The target is a bacterial YCII-related domain-containing protein.

Target sequence: MSDPSSLTIMFILELTYVAPLDRVDALLGEHVAWLDTHYAAGVFIASGRKEPRDGGVILAVGDDRAAMEELVATDPFALGGCATYRVTEFLATKVAPQLLPYQQQLPN

Starting nanobody, numbered sequentially along its chain: EVQLVESGGGLVQAGGSLRLSCAASGSTVSRYVAGWYRQAPGKQRVVVASILRSGRTIYSNSVKGRFTISRDNAKNTVYLQMNSLKPEDTAVYYCWLKRFGSPPYWGQGTQVTVSS

This is the structural model for those sequences.
């Protein structure tokens, strides 16, 4: 039983391209399919391209930083040597109304 | 150095099953995220299935419910059980091992051909 009564931690998954854009574009279809898998699983909330275009950002939820690091290791961009990730975890103590299910309290 | 050897590919009729194996040497599979990807002729490669160190599994939508990834740490081997195969599953299948922040290791691939 994987009940969400445990803390749900939010993550910023920032990817930065380390290859030319034409190589990134060649893998974009695989990357989008990978995103769709994790959106369907409820792990990814939002994602987008950085401006200027040197990578992207994914907003995600999970309960373990190490598991999130393993997850992004499965990204076709990472497997293909086109991007590297920085994983930042935070407790979302303030959220917009649409994100209330993800709101957290700081522990006492 | 980690080396990966795939086996179990072949020709099968649609609706049939195959089990792919990926034997690892030079390190233990339990230290890595493991997975399979495939590439059909003239198509971009796609990640098919992944297994995290915890044992949690992740599947692409095109194979969910039909394929099962697993790992046998005693045999140092990653498996892909492929059931209800379709002609669109025809591809070269590659296994891989990866850690966060490090480049992946790849196998040489094994051909799977599904005839109608």

All structures and binding effects described here are computed, and none has been measured.

The first candidate carries Ser50→Gln/Tyr59→Ile/Phe100→Ser. In the binder's CDR2 loop, Ser50 rests on target Thr74 and Tyr59 grazes target Thr37, while Phe100 in CDR3 lies against the target's Glu69, Val72, Tyr85 and Val87. In a word, the prediction is worse, and by a wide margin. No reliable bound arrangement emerges. Losing the broad phenyl surface is a plausible cause, though the three changes cannot be separated. The starting design remains the baseline, the best design so far.

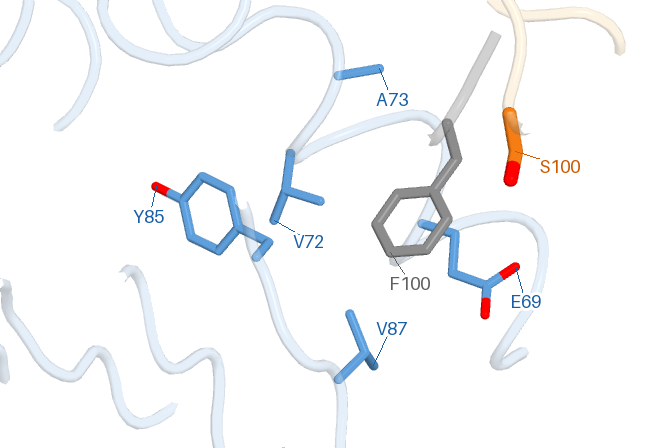
Phe100→Ser overlaid on the baseline pose near target Glu69, Val72, Tyr85 and Val87, with the old side chain gray, the new one orange and target residues blue. Each close-up shows one of several predicted models, with close polar atoms joined by dashes; only those that persist from model to model count as bonds in the text.

The next candidate is Val33→Leu/Leu52→Met, which changes a CDR1 residue and a CDR2 residue that both lean on the target's helical Glu70. Should the binder carry this pair, its affinity is expected to fall sharply. The binder can no longer be placed with confidence. Both substitutions preserve hydrophobic character, which suggests that shape matters at one or both positions.

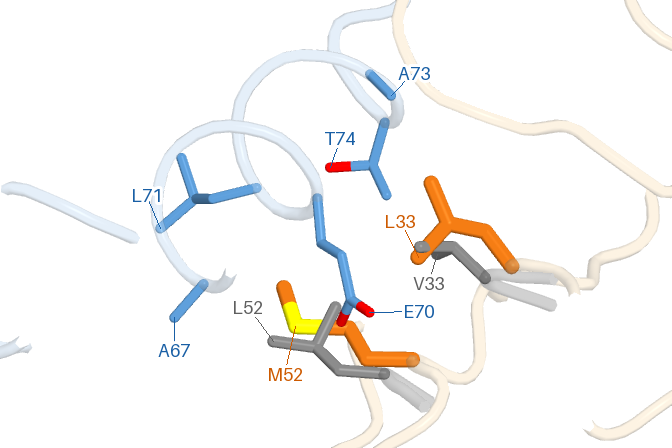
Val33→Leu/Leu52→Met beside target Glu70, Leu71, Ala73 and Thr74.

Phe100→Tyr adds a hydroxyl to the ring that meets target Glu69, Val72, Tyr85 and Val87. Predicted binding goes down. The tyrosine keeps all those neighbors and forms hydrogen bonds to the target backbone at Tyr85 and Val87, so the contacts do not explain the loss. Perhaps, in this setting, the bonds fail to repay the cost of stripping water from the hydroxyl.

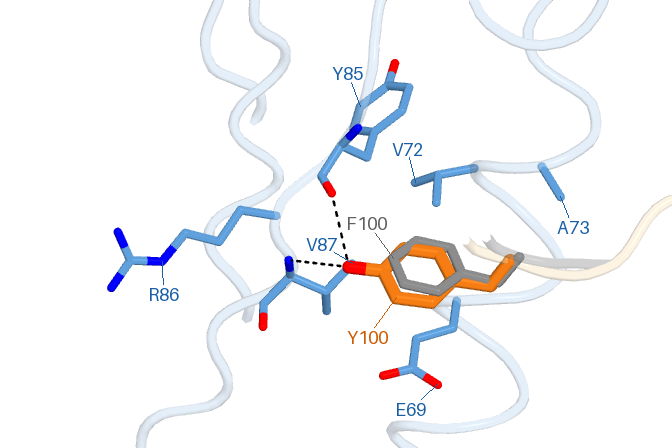
Phe100→Tyr among target Glu69, Val72, Tyr85, Arg86 and Val87.

Ser50→Arg/Leu52→Lys places positive charges where the binder touches target Thr74 and Glu70, respectively. Following these substitutions, the modelled complex is far less stable, and its geometry is uncertain. A nearby glutamate does not guarantee a useful salt bridge: long charged side chains need room and a suitable angle of approach, which may be lacking here.

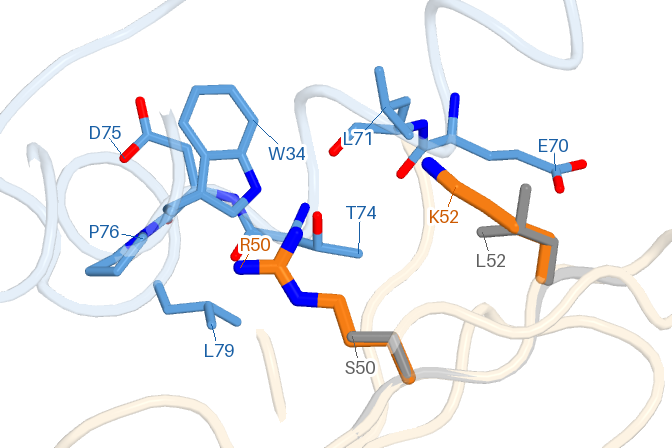
Ser50→Arg/Leu52→Lys overlaid on the baseline pose near target Trp34, Glu70, Thr74 and Asp75.

Arg53→Leu replaces a CDR2 residue that engages target Glu70 through packing, a salt bridge and a hydrogen bond from the binder's backbone. The predicted interface is about as good as that of the baseline. Leucine gives up the salt bridge but retains the packing and the backbone bond, implying that the charge pair contributes little. Arg53 stays.

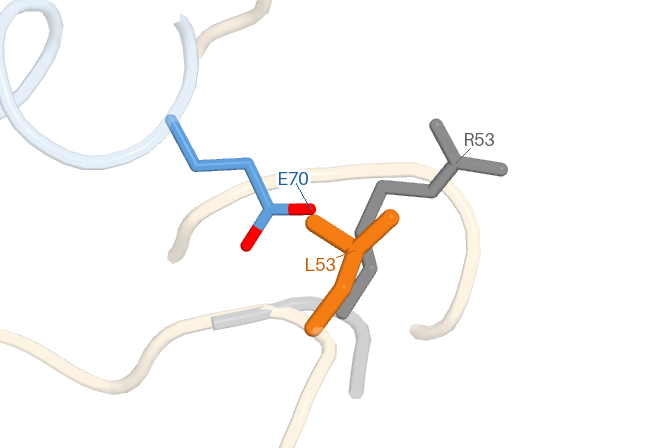
Arg53→Leu next to target Glu70.

Leu52→Arg/Ile58→Asn/Pro104→Trp alters residues that sit against target Glu70, His38 and Leu79, in that order. The combination seems to hurt predicted binding severely, leaving no dependable pose. A charge at position 52, a polar amide at 58 or a bulky indole in place of the compact CDR3 proline could each be responsible.

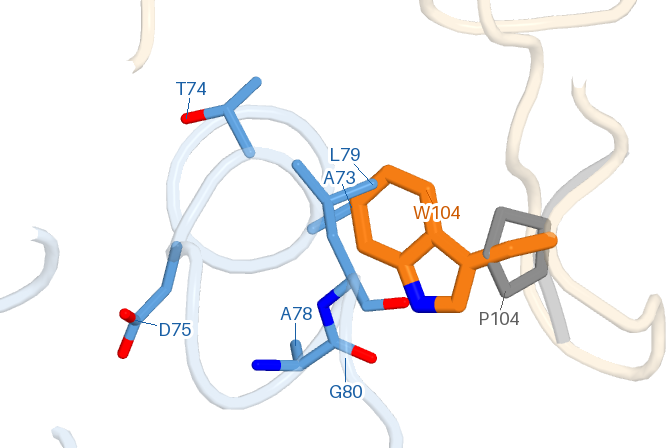
Pro104→Trp overlaid on the baseline pose near target Ala78, Leu79 and Gly80.

In Ile58→Asn/Lys98→Tyr/Phe100→Tyr, the outgoing isoleucine touches target His38, the lysine lies along target Ala73, Ala78 and Leu79, and the phenylalanine covers the patch around target Val72 and Val87. The computed verdict, in brief, is much worse. The new contacts cannot be assigned. A rigid ring at position 98 may crowd the target helix, but Phe100→Tyr is already unfavorable on this baseline, and Asn58 may add to the loss.

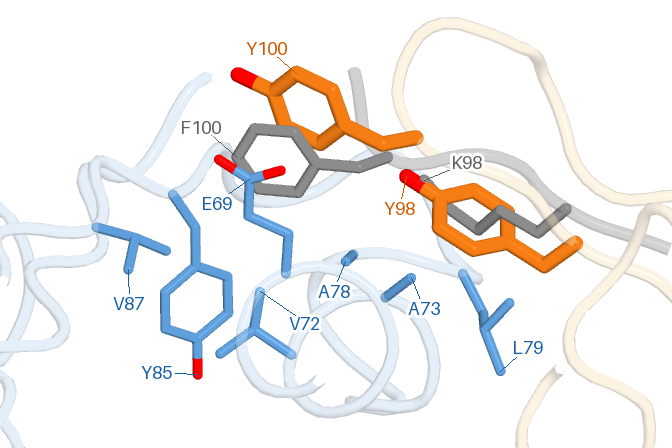
Lys98→Tyr/Phe100→Tyr with target Val72, Ala73, Leu79, Tyr85 and Val87.

Arg56→Met removes a charge from a CDR2 residue that only brushes target Val43 and Leu71. With this substitution, affinity is expected to hold roughly steady. Methionine makes no lasting contact with the target, consistent with a peripheral position, and the baseline keeps its arginine.

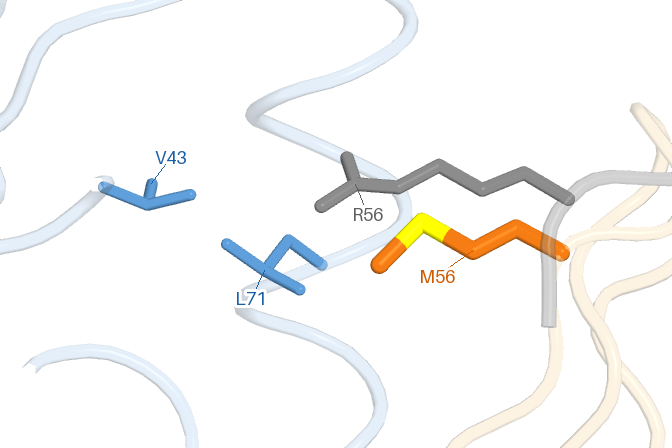
Arg56→Met near target Val43 and Leu71.

Leu52→Thr exchanges the leucine resting on target Glu70 for a shorter side chain that branches close to the backbone and bears a hydroxyl. Computed binding drops steeply, and no convincing complex is found. As the only change, it shows that this baseline is sensitive at position 52. The site probably prefers a nonpolar partner for the methylene groups of the glutamate.

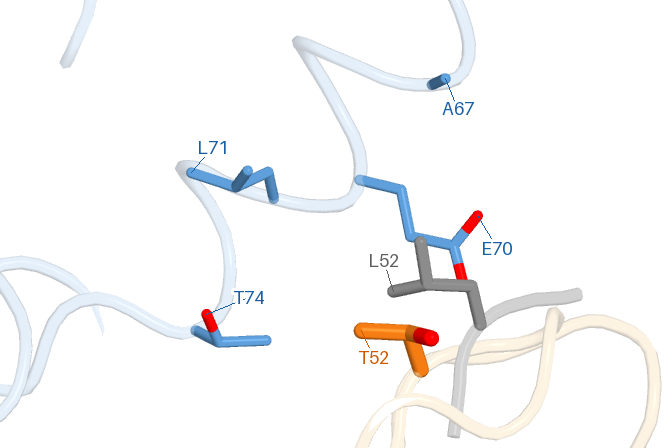
Leu52→Thr facing target Ala67, Glu70, Leu71 and Thr74.

Leu52→Val/Ser54→Tyr/Tyr59→Thr changes the same leucine on target Glu70, together with two CDR2 residues in glancing contact with target Glu70 and Thr37, respectively. The resulting complex is predicted to be much less stable and has no well-defined arrangement. The smaller side chain at 52, the added ring at 54 and the lost ring at 59 could all reshape the loop's surface, so none can be singled out.

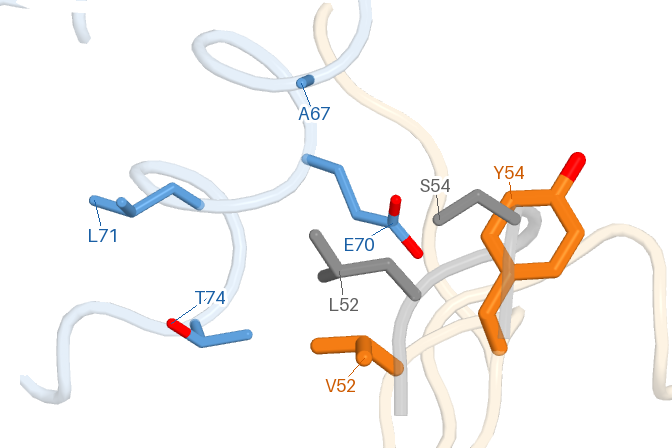
Leu52→Val/Ser54→Tyr alongside target Ala67, Glu70, Leu71 and Thr74.

Thr28→Ser/Lys98→Ser shortens a CDR1 residue with no persistent target contact and the CDR3 lysine that reaches across target Ala73, Ala78 and Leu79. The modelled interface is better than that of the baseline. Ser28 stays clear of the target, while Ser98 nestles against target Ala73 and hydrogen-bonds to its backbone. Relief from holding a long, charged side chain against a nonpolar patch is a likely explanation, although neither substitution is tested alone. Both enter the new baseline.

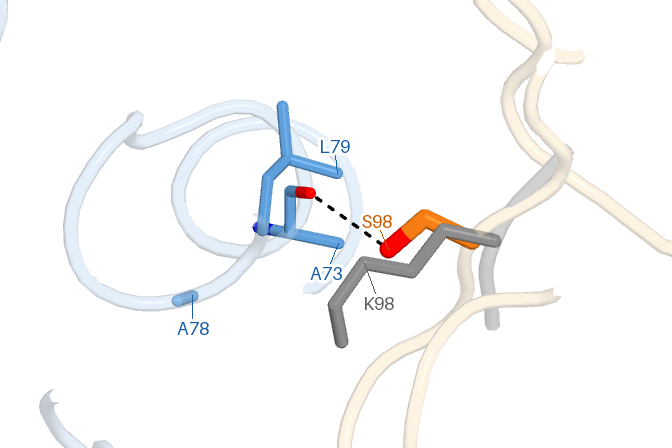
Lys98→Ser beside target Ala73, Ala78 and Leu79.

Ser50→His/Leu52→Val/Ile58→Glu revises CDR2, where Ser50 now only skims target Thr74, Leu52 rests on target Glu70 and Ile58 meets target His38. This set seems to help predicted binding. His50 settles against target Thr74, Val52 touches target Glu70 lightly, and Glu58 has no steady partner. Elsewhere, the binder's framework Trp106 gains a hydrogen bond to the backbone of target Leu79. A larger residue at 50 may complement a smaller one at 52, letting the binder sit a little differently, but the gain belongs to the set as a whole. All three are carried forward.

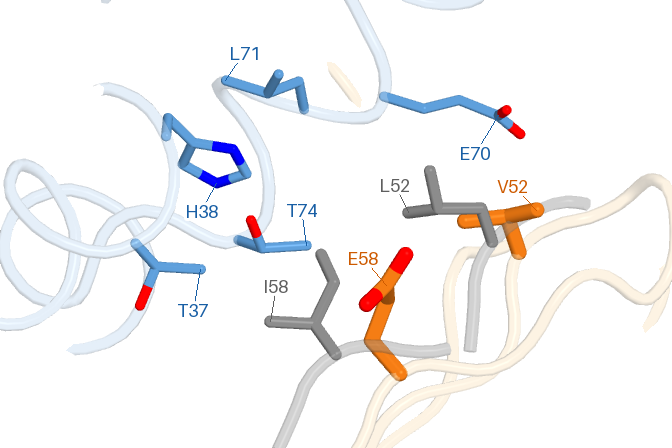
Leu52→Val/Ile58→Glu with target Thr37, His38, Glu70 and Thr74.

Arg53→Tyr/Phe100→Ser replaces the arginine paired with target Glu70 and the ring spanning target Glu69, Val72, Tyr85 and Val87. One word sums up the prediction: worse. Tyr53 preserves the packing and backbone bond without the salt bridge. Ser100 touches and hydrogen-bonds to target Glu69 but reaches none of the ring's other partners. New contacts of binder Val33 with target Ala73 and binder Pro104 with target Gly81 do not compensate. Since position 53 tolerates leucine in the starting design, the missing ring at 100 is the likelier cause.

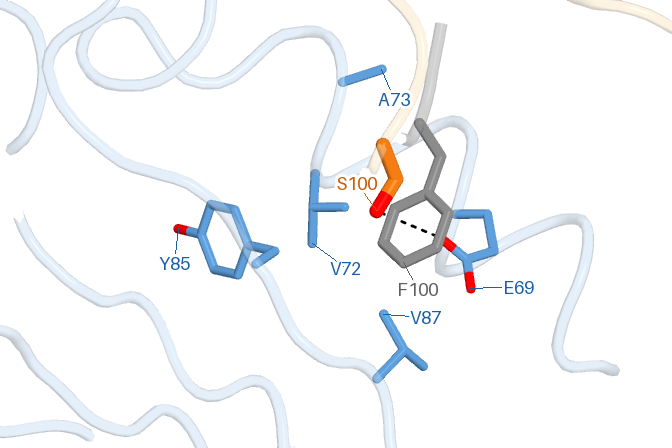
Phe100→Ser among target Glu69, Val72, Tyr85 and Val87.

Arg53→Ser/Phe100→Arg/Pro104→Gly again changes the partner of target Glu70 and the ring over target Val72 and Val87, along with the proline against target Leu79. Should the binder carry all three, its predicted affinity falls a long way. No trustworthy pose remains. Arginine may be a poor match for the largely nonpolar patch, and glycine may both remove packing surface and loosen CDR3.

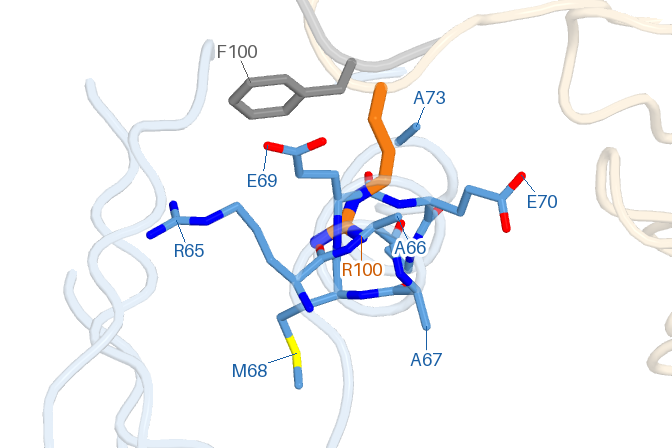
Phe100→Arg overlaid on the baseline pose near target Arg65, Glu69 and Ala73.

Ser98→Ala removes the hydroxyl from the serine that touches target Ala73 and bonds to its backbone. Modelled binding stays about where it is. Alanine makes only faint contact with target Ala73 and Leu79, while binder Val46 picks up a contact with target Glu30. The hydrogen bond thus appears dispensable, and small size may be the more important property at position 98. The baseline retains serine.

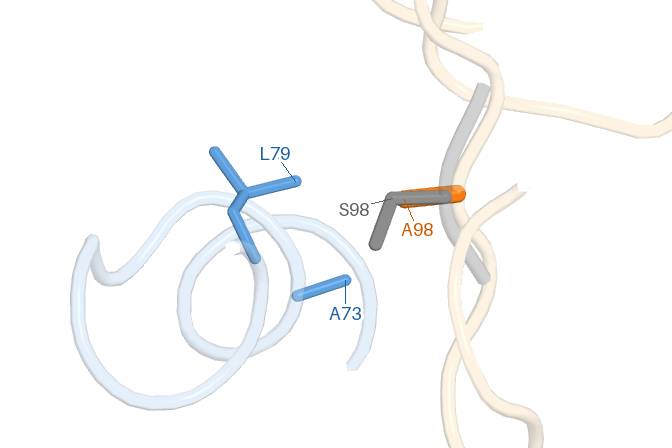
Ser98→Ala next to target Ala73 and Leu79.

Phe100→Tyr is now made on the current baseline, where the phenyl ring still contacts target Glu69, Val72, Tyr85 and Val87. Following the substitution, the computed complex is more stable. Tyr100 lies against target Glu69, Tyr85, Arg86 and Val87, leaves target Val72, and hydrogen-bonds to the backbone of target Val87. The same substitution is unfavorable in the starting design, so the intervening changes presumably let the ring approach the target strand in a better orientation. Tyr100 joins the baseline.

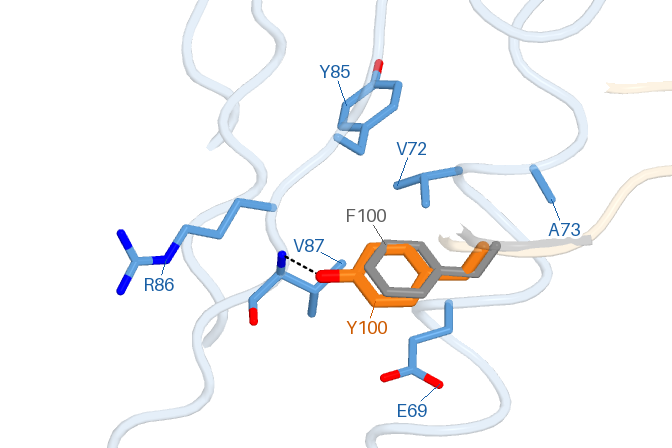
Phe100→Tyr with target Glu69, Val72, Tyr85, Arg86 and Val87.

Ser98→Arg puts a long, positively charged side chain in place of the serine bonded to target Ala73. The predicted interface is far poorer than that of the baseline, with no settled position for the binder. Crowding and burial of charge are plausible reasons, in keeping with the better showing of designs with serine or alanine here than of those with lysine or tyrosine. Serine is kept.

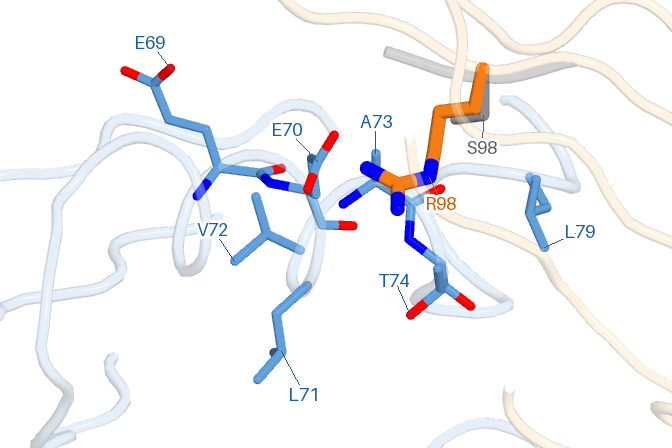
Ser98→Arg overlaid on the baseline pose near target Glu70, Ala73, Thr74 and Leu79.

The best design overall carries Thr28→Ser/Ser50→His/Leu52→Val/Ile58→Glu/Lys98→Ser/Phe100→Tyr. It is predicted to bind far better than the starting nanobody, and its interface is modelled with confidence.

Final sequence: EVQLVESGGGLVQAGGSLRLSCAASGSSVSRYVAGWYRQAPGKQRVVVAHIVRSGRTEYSNSVKGRFTISRDNAKNTVYLQMNSLKPEDTAVYYCWLSRYGSPPYWGQGTQVTVSS

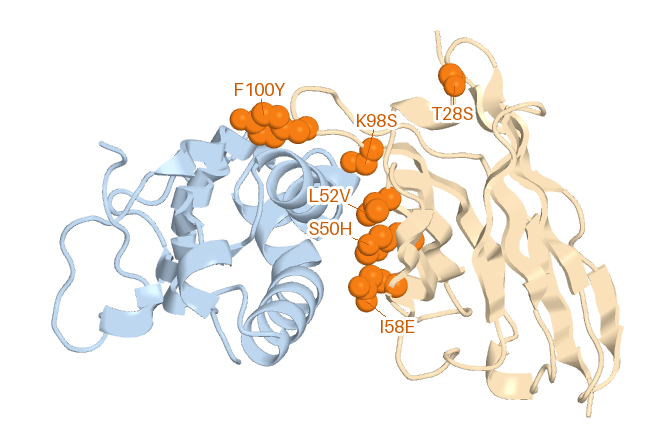
The whole final complex, with the target pale blue, the binder pale orange and the side chains that differ from the start as orange spheres.

The predictions favor a binder that covers the target's helical surface from Glu69 to Leu79 and reaches its strand at Tyr85 to Val87. In CDR3, they call for an aromatic ring at position 100, with tyrosine preferred only in the company of the other retained substitutions, and a small residue, serine or alanine, at 98 opposite target Ala73. The binder's Tyr37, Trp96, Pro104 and Trp106 gather around target Leu79, with Trp106 also bonding to its backbone, although their separate contributions are untested.

Against target Glu70 and Thr74, the favored binder offers nonpolar Val33 and Val52 together with His50, the latter two introduced as a set with Glu58. Position 53 bonds to target Glu70 through its own backbone and appears not to need a charge. The predictions disfavor a large or charged residue at 98, and candidates that lose the ring at 100 or put a polar or positive side chain at 52 all fare poorly. Throughout, fit among neighboring side chains seems to count for more than any single salt bridge or hydrogen bond.